Researcher: The target is a DUF433 domain-containing protein from Cyanophyceae: MAWSLPQLRDSVLGDRPVITGTRVSVQRVAAWYKMGLNAEAIVERMGNLNLAQVYAALTYYHANRAEIEGYLSN

The starting nanobody, numbered sequentially along its chain: QVQLVESGGGLVQAGDSLRLSCAASGLTSNGYILGWFRQAPGREREFVASINHSGNPFYGTDSVKGRFAISRDNAKNTMYLQMNSLKPEDTAVYYCAAVRVTRSGRLTIYWGQGTQVTVSS

In silico complex, binder last:
Amino acid sequence: MAWSLPQLRDSVLGDRPVITGTRVSVQRVAAWYKMGLNAEAIVERMGNLNLAQVYAALTYYHANRAEIEGYLSN
Amino acid sequence: QVQLVESGGGLVQAGDSLRLSCAASGLTSNGYILGWFRQAPGREREFVASINHSGNPFYGTDSVKGRFAISRDNAKNTMYLQMNSLKPEDTAVYYCAAVRVTRSGRLTIYWGQGTQVTVSS
């Protein structure tokens, strides 16, 4: 059975949180944030996220830093 | 199903304090983070502070850190934002939010309706 593409695979394969309605993971947002991009710059880079979605991902990252940093190290 | 109701907003003068409350219902016992966002006229919502189930806070910028304190009472399912030394720049609608990852791995935001905070100079 073919799974729905990357969005479902991210959900199934790594338990890695993905922003609802997108293919963008929390860890991807966190990576750009750690590179020095603020939320507005991340929105401009992605083109398919709004500011509330970026802030929600950052909120989750900071509340679950060990989890998300673990994904980024692997 | 998820309901978030803010209270405690109002009109105050620079230097005053306010305490905002957010009553939450319909949330599960784990897997969620409560937070405050704010939206000034003509701007998008910005993160103010969040607090996880264990009571560990996170603050958005250094300018609110040290003036604002987030806390939660898990027995009452209520979150608070204590705002001290208020400045006109803090004028905004303050929104309670709940952020969770669903069982299918989706990061989802639930919003309250907002409470107005106006700080006059």
């Amino acid at each position: 059975m073919a799974w729905s593409l990357p969005q479902l695979r991210d959900s199934v394969l790594g338990d890695r949180p993905v922003i609802t309605g997108t293919r963008v993971s929390v860890q991807r947002v966190a990576a750009w944030y750690k590179m020095g991009l603020n939320a507005e710059a991340i929105v401009e880079r992605m083109g398919n996220l709004n500011l509330a979605q970026v802030y929600a991902a950052l909120t989750y990252y900071h509340a679950n830093r060990a989890e998300i940093e673990g994904y980024l190290s692997n | 199903q998820v309901q978030l109701v803010e209270s405690g907003g109002g009109l105050v003068q620079a230097g005053d304090s306010l305490r905002l409350s957010c009553a939450a219902s319909g949330l599960t016992s784990n897997g969620y983070i409560l937070g405050w966002f704010r939206q000034a006229p003509g701007r998008e919502r910005e993160f103010v502070a969040s607090i996880n189930h264990s009571g560990n806070p996170f603050y958005g910028t250094d300018s609110v850190k040290g003036r604002f304190a987030i806390s939660r009472d898990n027995a009452k399912n209520t979150m608070y934002l204590q705002m001290n030394s208020l400045k006109p720049e803090d004028t905004a609608v303050y929104y309670c939010a709940a952020v969770r990852v669903t069982r299918s791995g989706r990061l989802t935001i639930y919003w309250g309706q907002g409470t107005q905070v106006t700080v006059s100079s």

Modeller: All structures and binding outcomes here are computed predictions, not measurements.

Researcher: I'm planning to introduce F58->D + G105->S into the binder. What happens to binding?

Modeller: Predicted binding decreases. In CDR2, F58 rests against target H62; aspartate keeps that contact, adding a hydrogen bond there and a salt bridge to target R65. In CDR3, serine reaches target D15 and P17. However, binder V101 loses target P17, and binder L107 loses target I19 and A57. That lost packing may outweigh the polar gains. The starting design remains the reference.

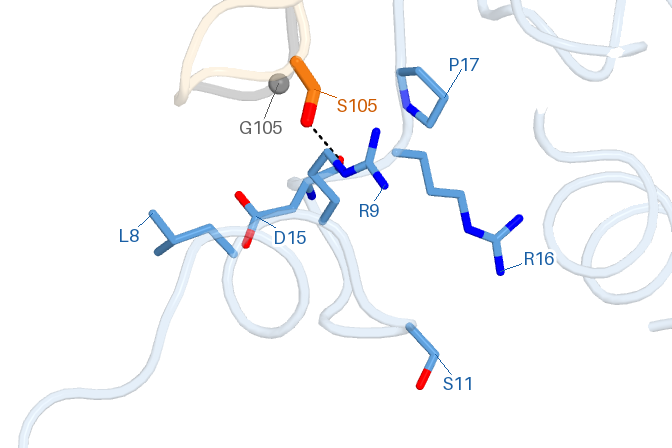
G105->S near target D15, R16 and P17, with the old side chain gray, the new one orange and target residues blue. The close-ups each come from a single predicted structure, whose polar contacts are dashed; only those that persist from model to model count as bonds in the text.

Researcher: If we swap in L107->S, does the binder hold on any differently?

Modeller: Yes, its predicted hold is far weaker, with no reliable bound structure. This CDR3 leucine nestles among target I19, V26, A56, A57 and Y60, while its backbone hydrogen-bonds to V18 and T20. Small, polar serine probably cannot fill that hydrophobic pocket.

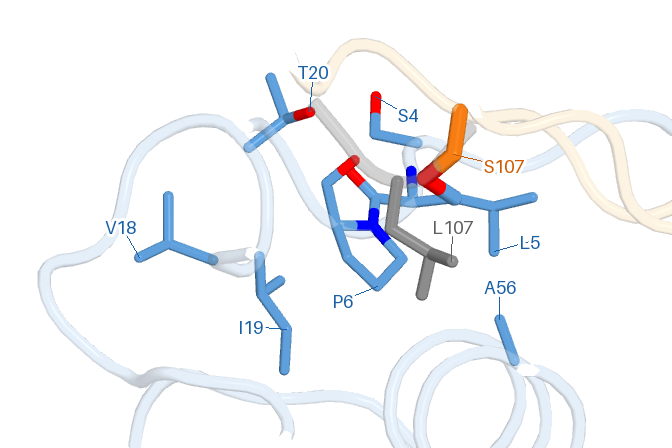
L107->S with target V18, I19, T20 and A56.

Researcher: Does F58->L + V101->F make the binder stick better?

Modeller: No, predicted binding is much worse, and the placement becomes uncertain. The pair removes the ring beside target H62 and enlarges a CDR3 valine that sits against target P17 and Y60. Either could contribute.

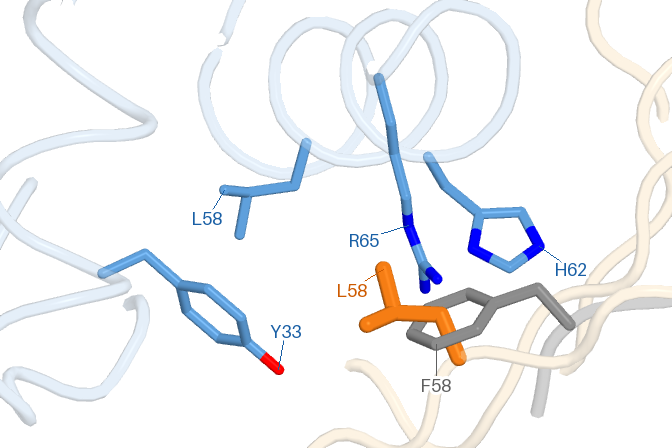
F58->L with target Y33, L58, H62 and R65.

Researcher: Is I33->M + G105->T favourable or unfavourable?

Modeller: Strongly unfavourable in the prediction, with no dependable docking. I33, in CDR1, touches target Y60 and A63, and G105 pairs backbone to backbone with target V18. A longer, flexible methionine or a branched threonine might disturb these contacts, but their effects cannot be separated.

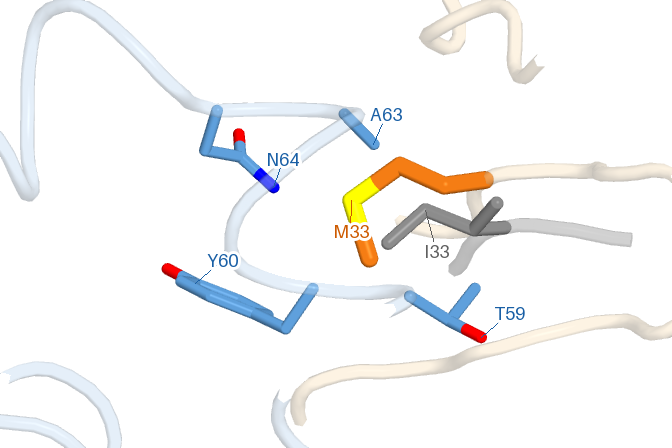
I33->M with target T59, Y60, A63 and N64.

Researcher: What happens to binding with S50->K?

Modeller: It is predicted to fall sharply, leaving no credible complex. This CDR2 serine only grazes target T59. I infer that a long, charged lysine has too little room there.

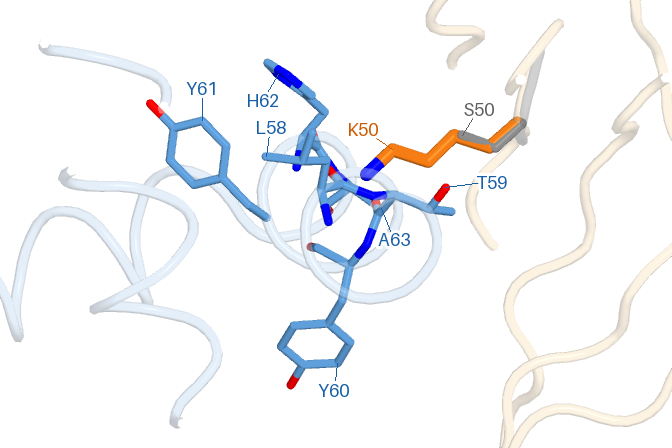
S50->K laid onto the reference pose, near target L58, T59 and H62.

Researcher: Does I33->S + R106->S change the binder's hold?

Modeller: Yes, the modelled hold weakens greatly and the binder finds no clear position. Both substitutions shorten contacting side chains: I33 against target Y60 and A63, and CDR3's R106 against target T20. Lost packing at either site could be responsible.

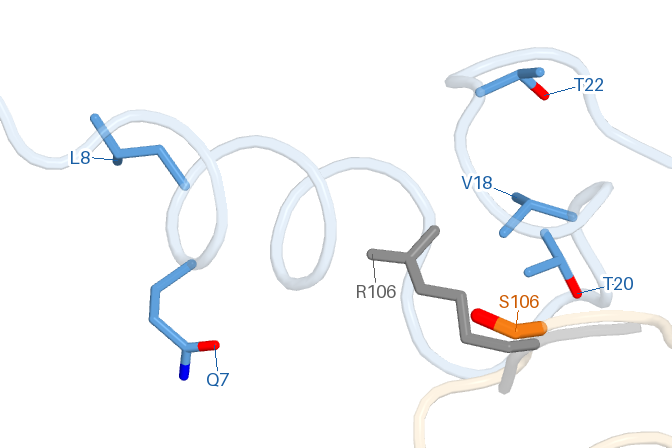
R106->S with target V18, T20 and T22.

Researcher: Would L107->G improve binding?

Modeller: No, predicted binding is far worse, without a trustworthy structure. Glycine leaves nothing to fill the pocket around target I19, V26 and Y60. It could still make the backbone hydrogen bonds, which suggests those alone are insufficient.

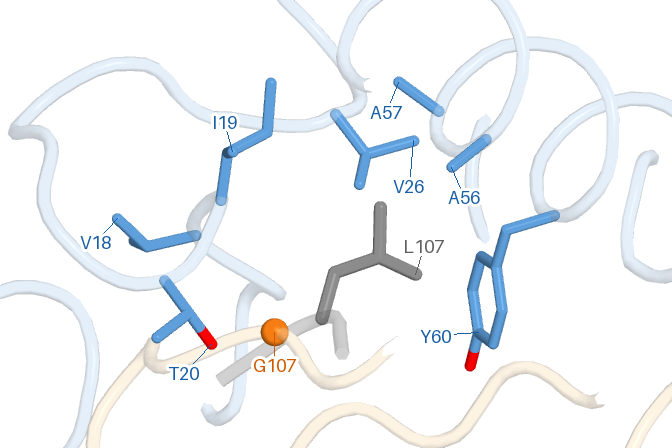
L107->G laid onto the reference pose, among target I19, V26, A56, A57 and Y60.

Researcher: How would you rate F58->I on its own?

Modeller: Very unfavourable for predicted binding, and the docking is unresolved. Isoleucine is hydrophobic too, but lacks the flat ring that meets target H62. Shape appears to matter here.

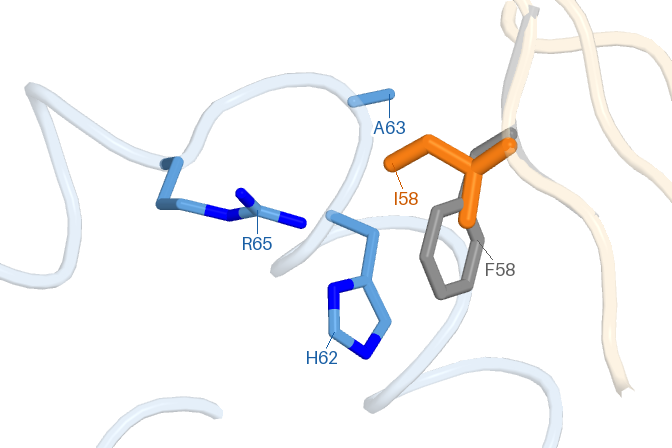
F58->I laid onto the reference pose, near target H62, A63 and R65.

Researcher: Suppose I introduce F58->I + V101->Y. What happens?

Modeller: Predicted binding drops steeply, again with no reliable complex. Tyrosine might crowd target P17 and Y60, but F58->I does this badly alone, so we learn only that tyrosine does not rescue it.

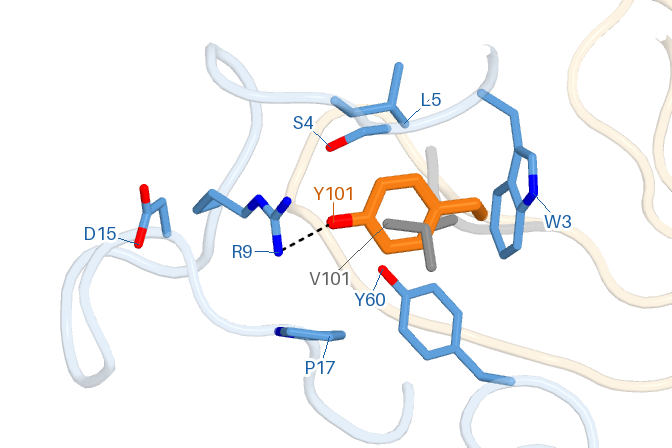
V101->Y with target D15, P17 and Y60.

Researcher: With I33->L + F58->M, does the binder hold on differently?

Modeller: Yes, it is expected to hold far less well, and its position is uncertain. Both substitutions stay hydrophobic but reshape the surfaces facing target Y60, A63 and H62. Preserving hydrophobicity seems not to be enough.

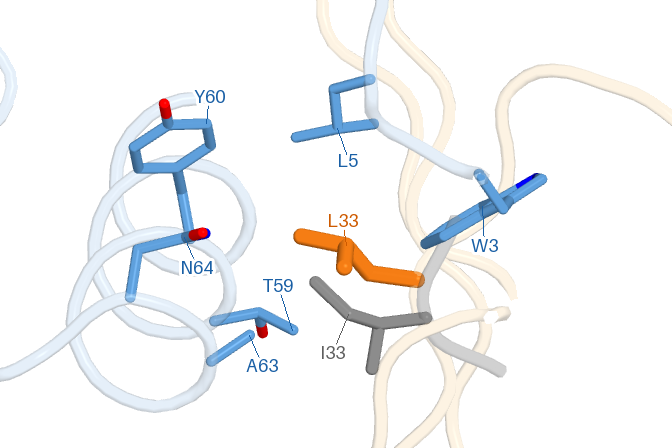
I33->L with target T59, Y60, A63 and N64.

Researcher: Does L107->F make it stick better?

Modeller: No, the prediction is much worse and yields no convincing bound arrangement. The rigid ring may be too bulky for leucine's space between target I19, V26 and A56. With serine and glycine, this points to a pocket selective for size and shape.

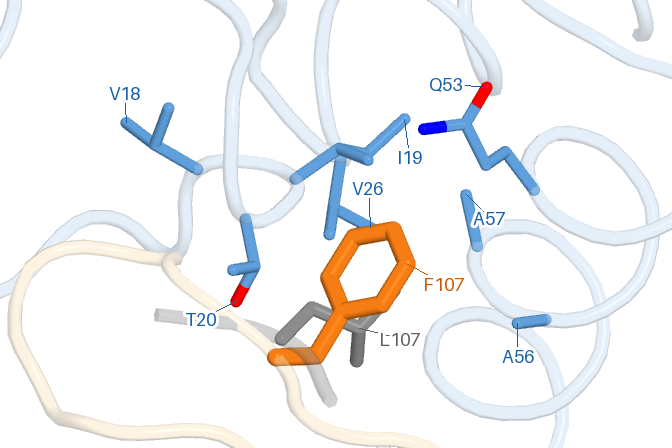
L107->F laid onto the reference pose, among target I19, V26, A56 and A57.

Researcher: Is I33->P + N56->T favourable or unfavourable?

Modeller: Strongly favourable for predicted binding. Binder position 33 keeps target A63 and exchanges Y60 for T59, while binder N52 gains a contact with A63. Compact, rigid proline may let the binder settle against this helix. CDR2 position 56 makes no lasting target contact before or after, but could influence its loop, so neither substitution takes sole credit. Both carry forward into the new reference.

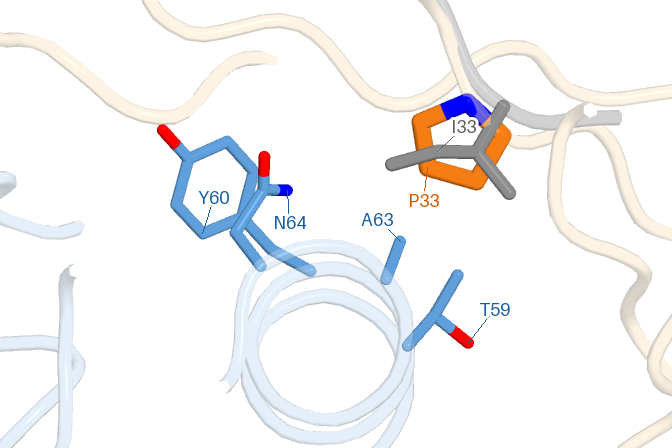
I33->P with target T59, Y60, A63 and N64.

Researcher: On that reference, I'm planning F58->L. What happens to binding?

Modeller: Predicted binding decreases. The binder's F58 now spans target Y55, L58 and H62, whereas leucine retains only H62. Binder V99 also loses target T59. The broad ring apparently covers more of the helix, so it stays.

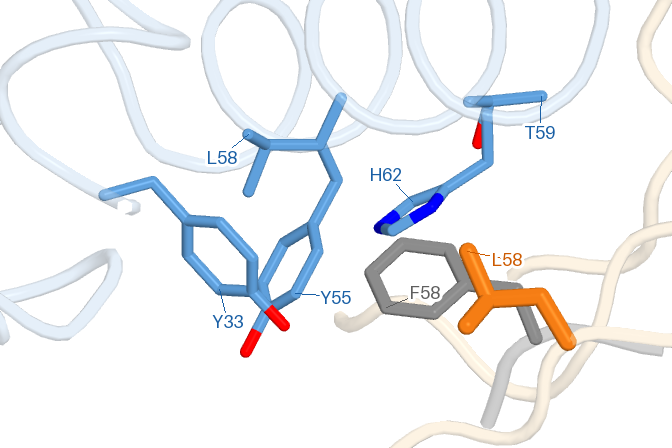
Binder F58->L with target Y55, L58, T59 and H62.

Researcher: If we swap in F58->M + L107->M, does the hold change?

Modeller: Yes, it is predicted to weaken greatly. Binder M58 keeps target L58 and H62 but trades Y55 for T59. M107 preserves the backbone bonds but trades target Y60 for A57, and binder I109 loses target A52. Losing both tyrosine contacts may matter, though the contacts do not fully explain so large a drop.

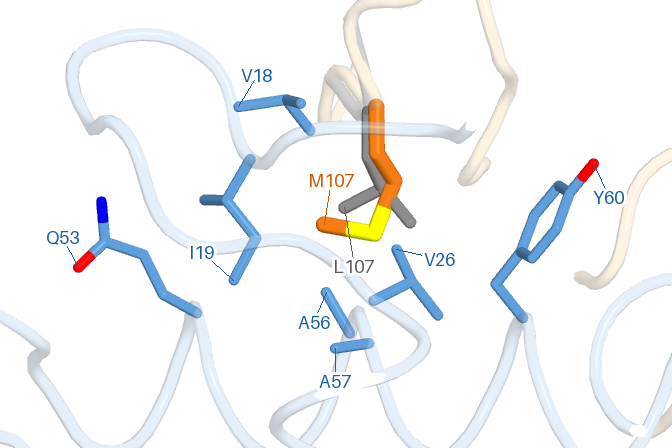
L107->M with target I19, V26, A56, A57 and Y60.

Researcher: Does R106->K + L107->Q give better binding?

Modeller: No, predicted binding is far worse, with no dependable placement. In the reference, R106 lies against target T20 and hydrogen-bonds to the backbone of target T22, which lysine may not reproduce. Glutamine brings a polar amide to the hydrophobic pocket. The other results at 107 make it the likelier cause, but it is not isolated.

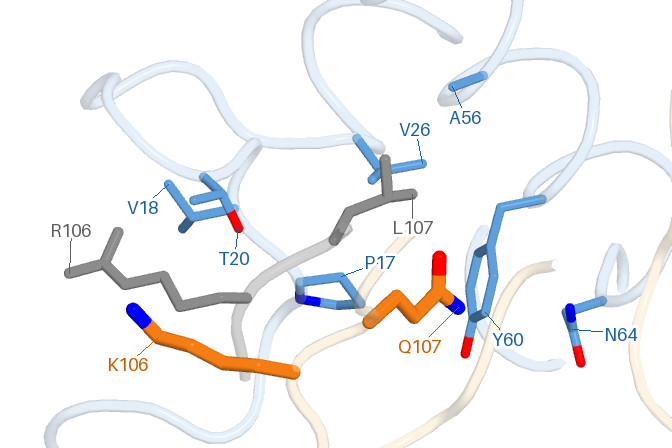
R106->K + L107->Q laid onto the reference pose, near target V18, T20, V26 and Y60.

Researcher: Is G105->R favourable or unfavourable?

Modeller: Favourable, according to the prediction. Arginine keeps glycine's backbone bond to target V18. It also lies against target D15, hydrogen-bonds to its backbone and forms a salt bridge with target E67. A long, positive side chain plausibly suits this acidic patch. Serine and threonine lack that reach and charge, though both appeared only in pairs. This becomes the reference.

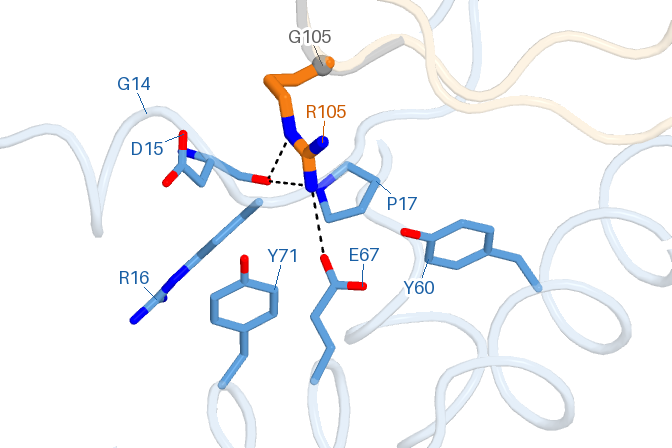
G105->R with target D15, P17, Y60 and E67.

Researcher: Which design is best overall?

Modeller: The one carrying I33->P + N56->T + G105->R. It is predicted to bind far better than the start, with a confidently modelled interface: QVQLVESGGGLVQAGDSLRLSCAASGLTSNGYPLGWFRQAPGREREFVASINHSGTPFYGTDSVKGRFAISRDNAKNTMYLQMNSLKPEDTAVYYCAAVRVTRSRRLTIYWGQGTQVTVSS

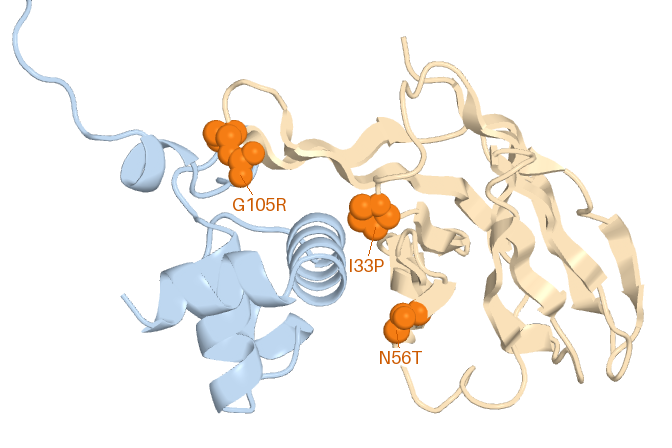
The whole final complex, with the target pale blue, the binder pale orange and side chains that differ from the start as orange spheres.

Researcher: What does this target want from a binder?

Modeller: The predictions favour a CDR3 whose backbone pairs with target V18 and T20, with leucine at binder 107 filling the neighbouring hydrophobic pocket. They favour arginine at binder 105, reaching target D15 and E67, and phenylalanine at binder 58, across target Y55, L58 and H62. Proline at binder 33, against target T59 and A63, is favoured together with threonine at 56.

Binder S50 hydrogen-bonds to target T59 in the final model and seems best kept small. Framework residues F37 and F47 cover target Y55, although no step tests them. The binder's V101 and R106 are reasonable to keep, but were only changed in pairs.

The predictions argue against shrinking, enlarging or adding polarity to the side chain at 107, removing the ring at 58, and placing lysine at 50.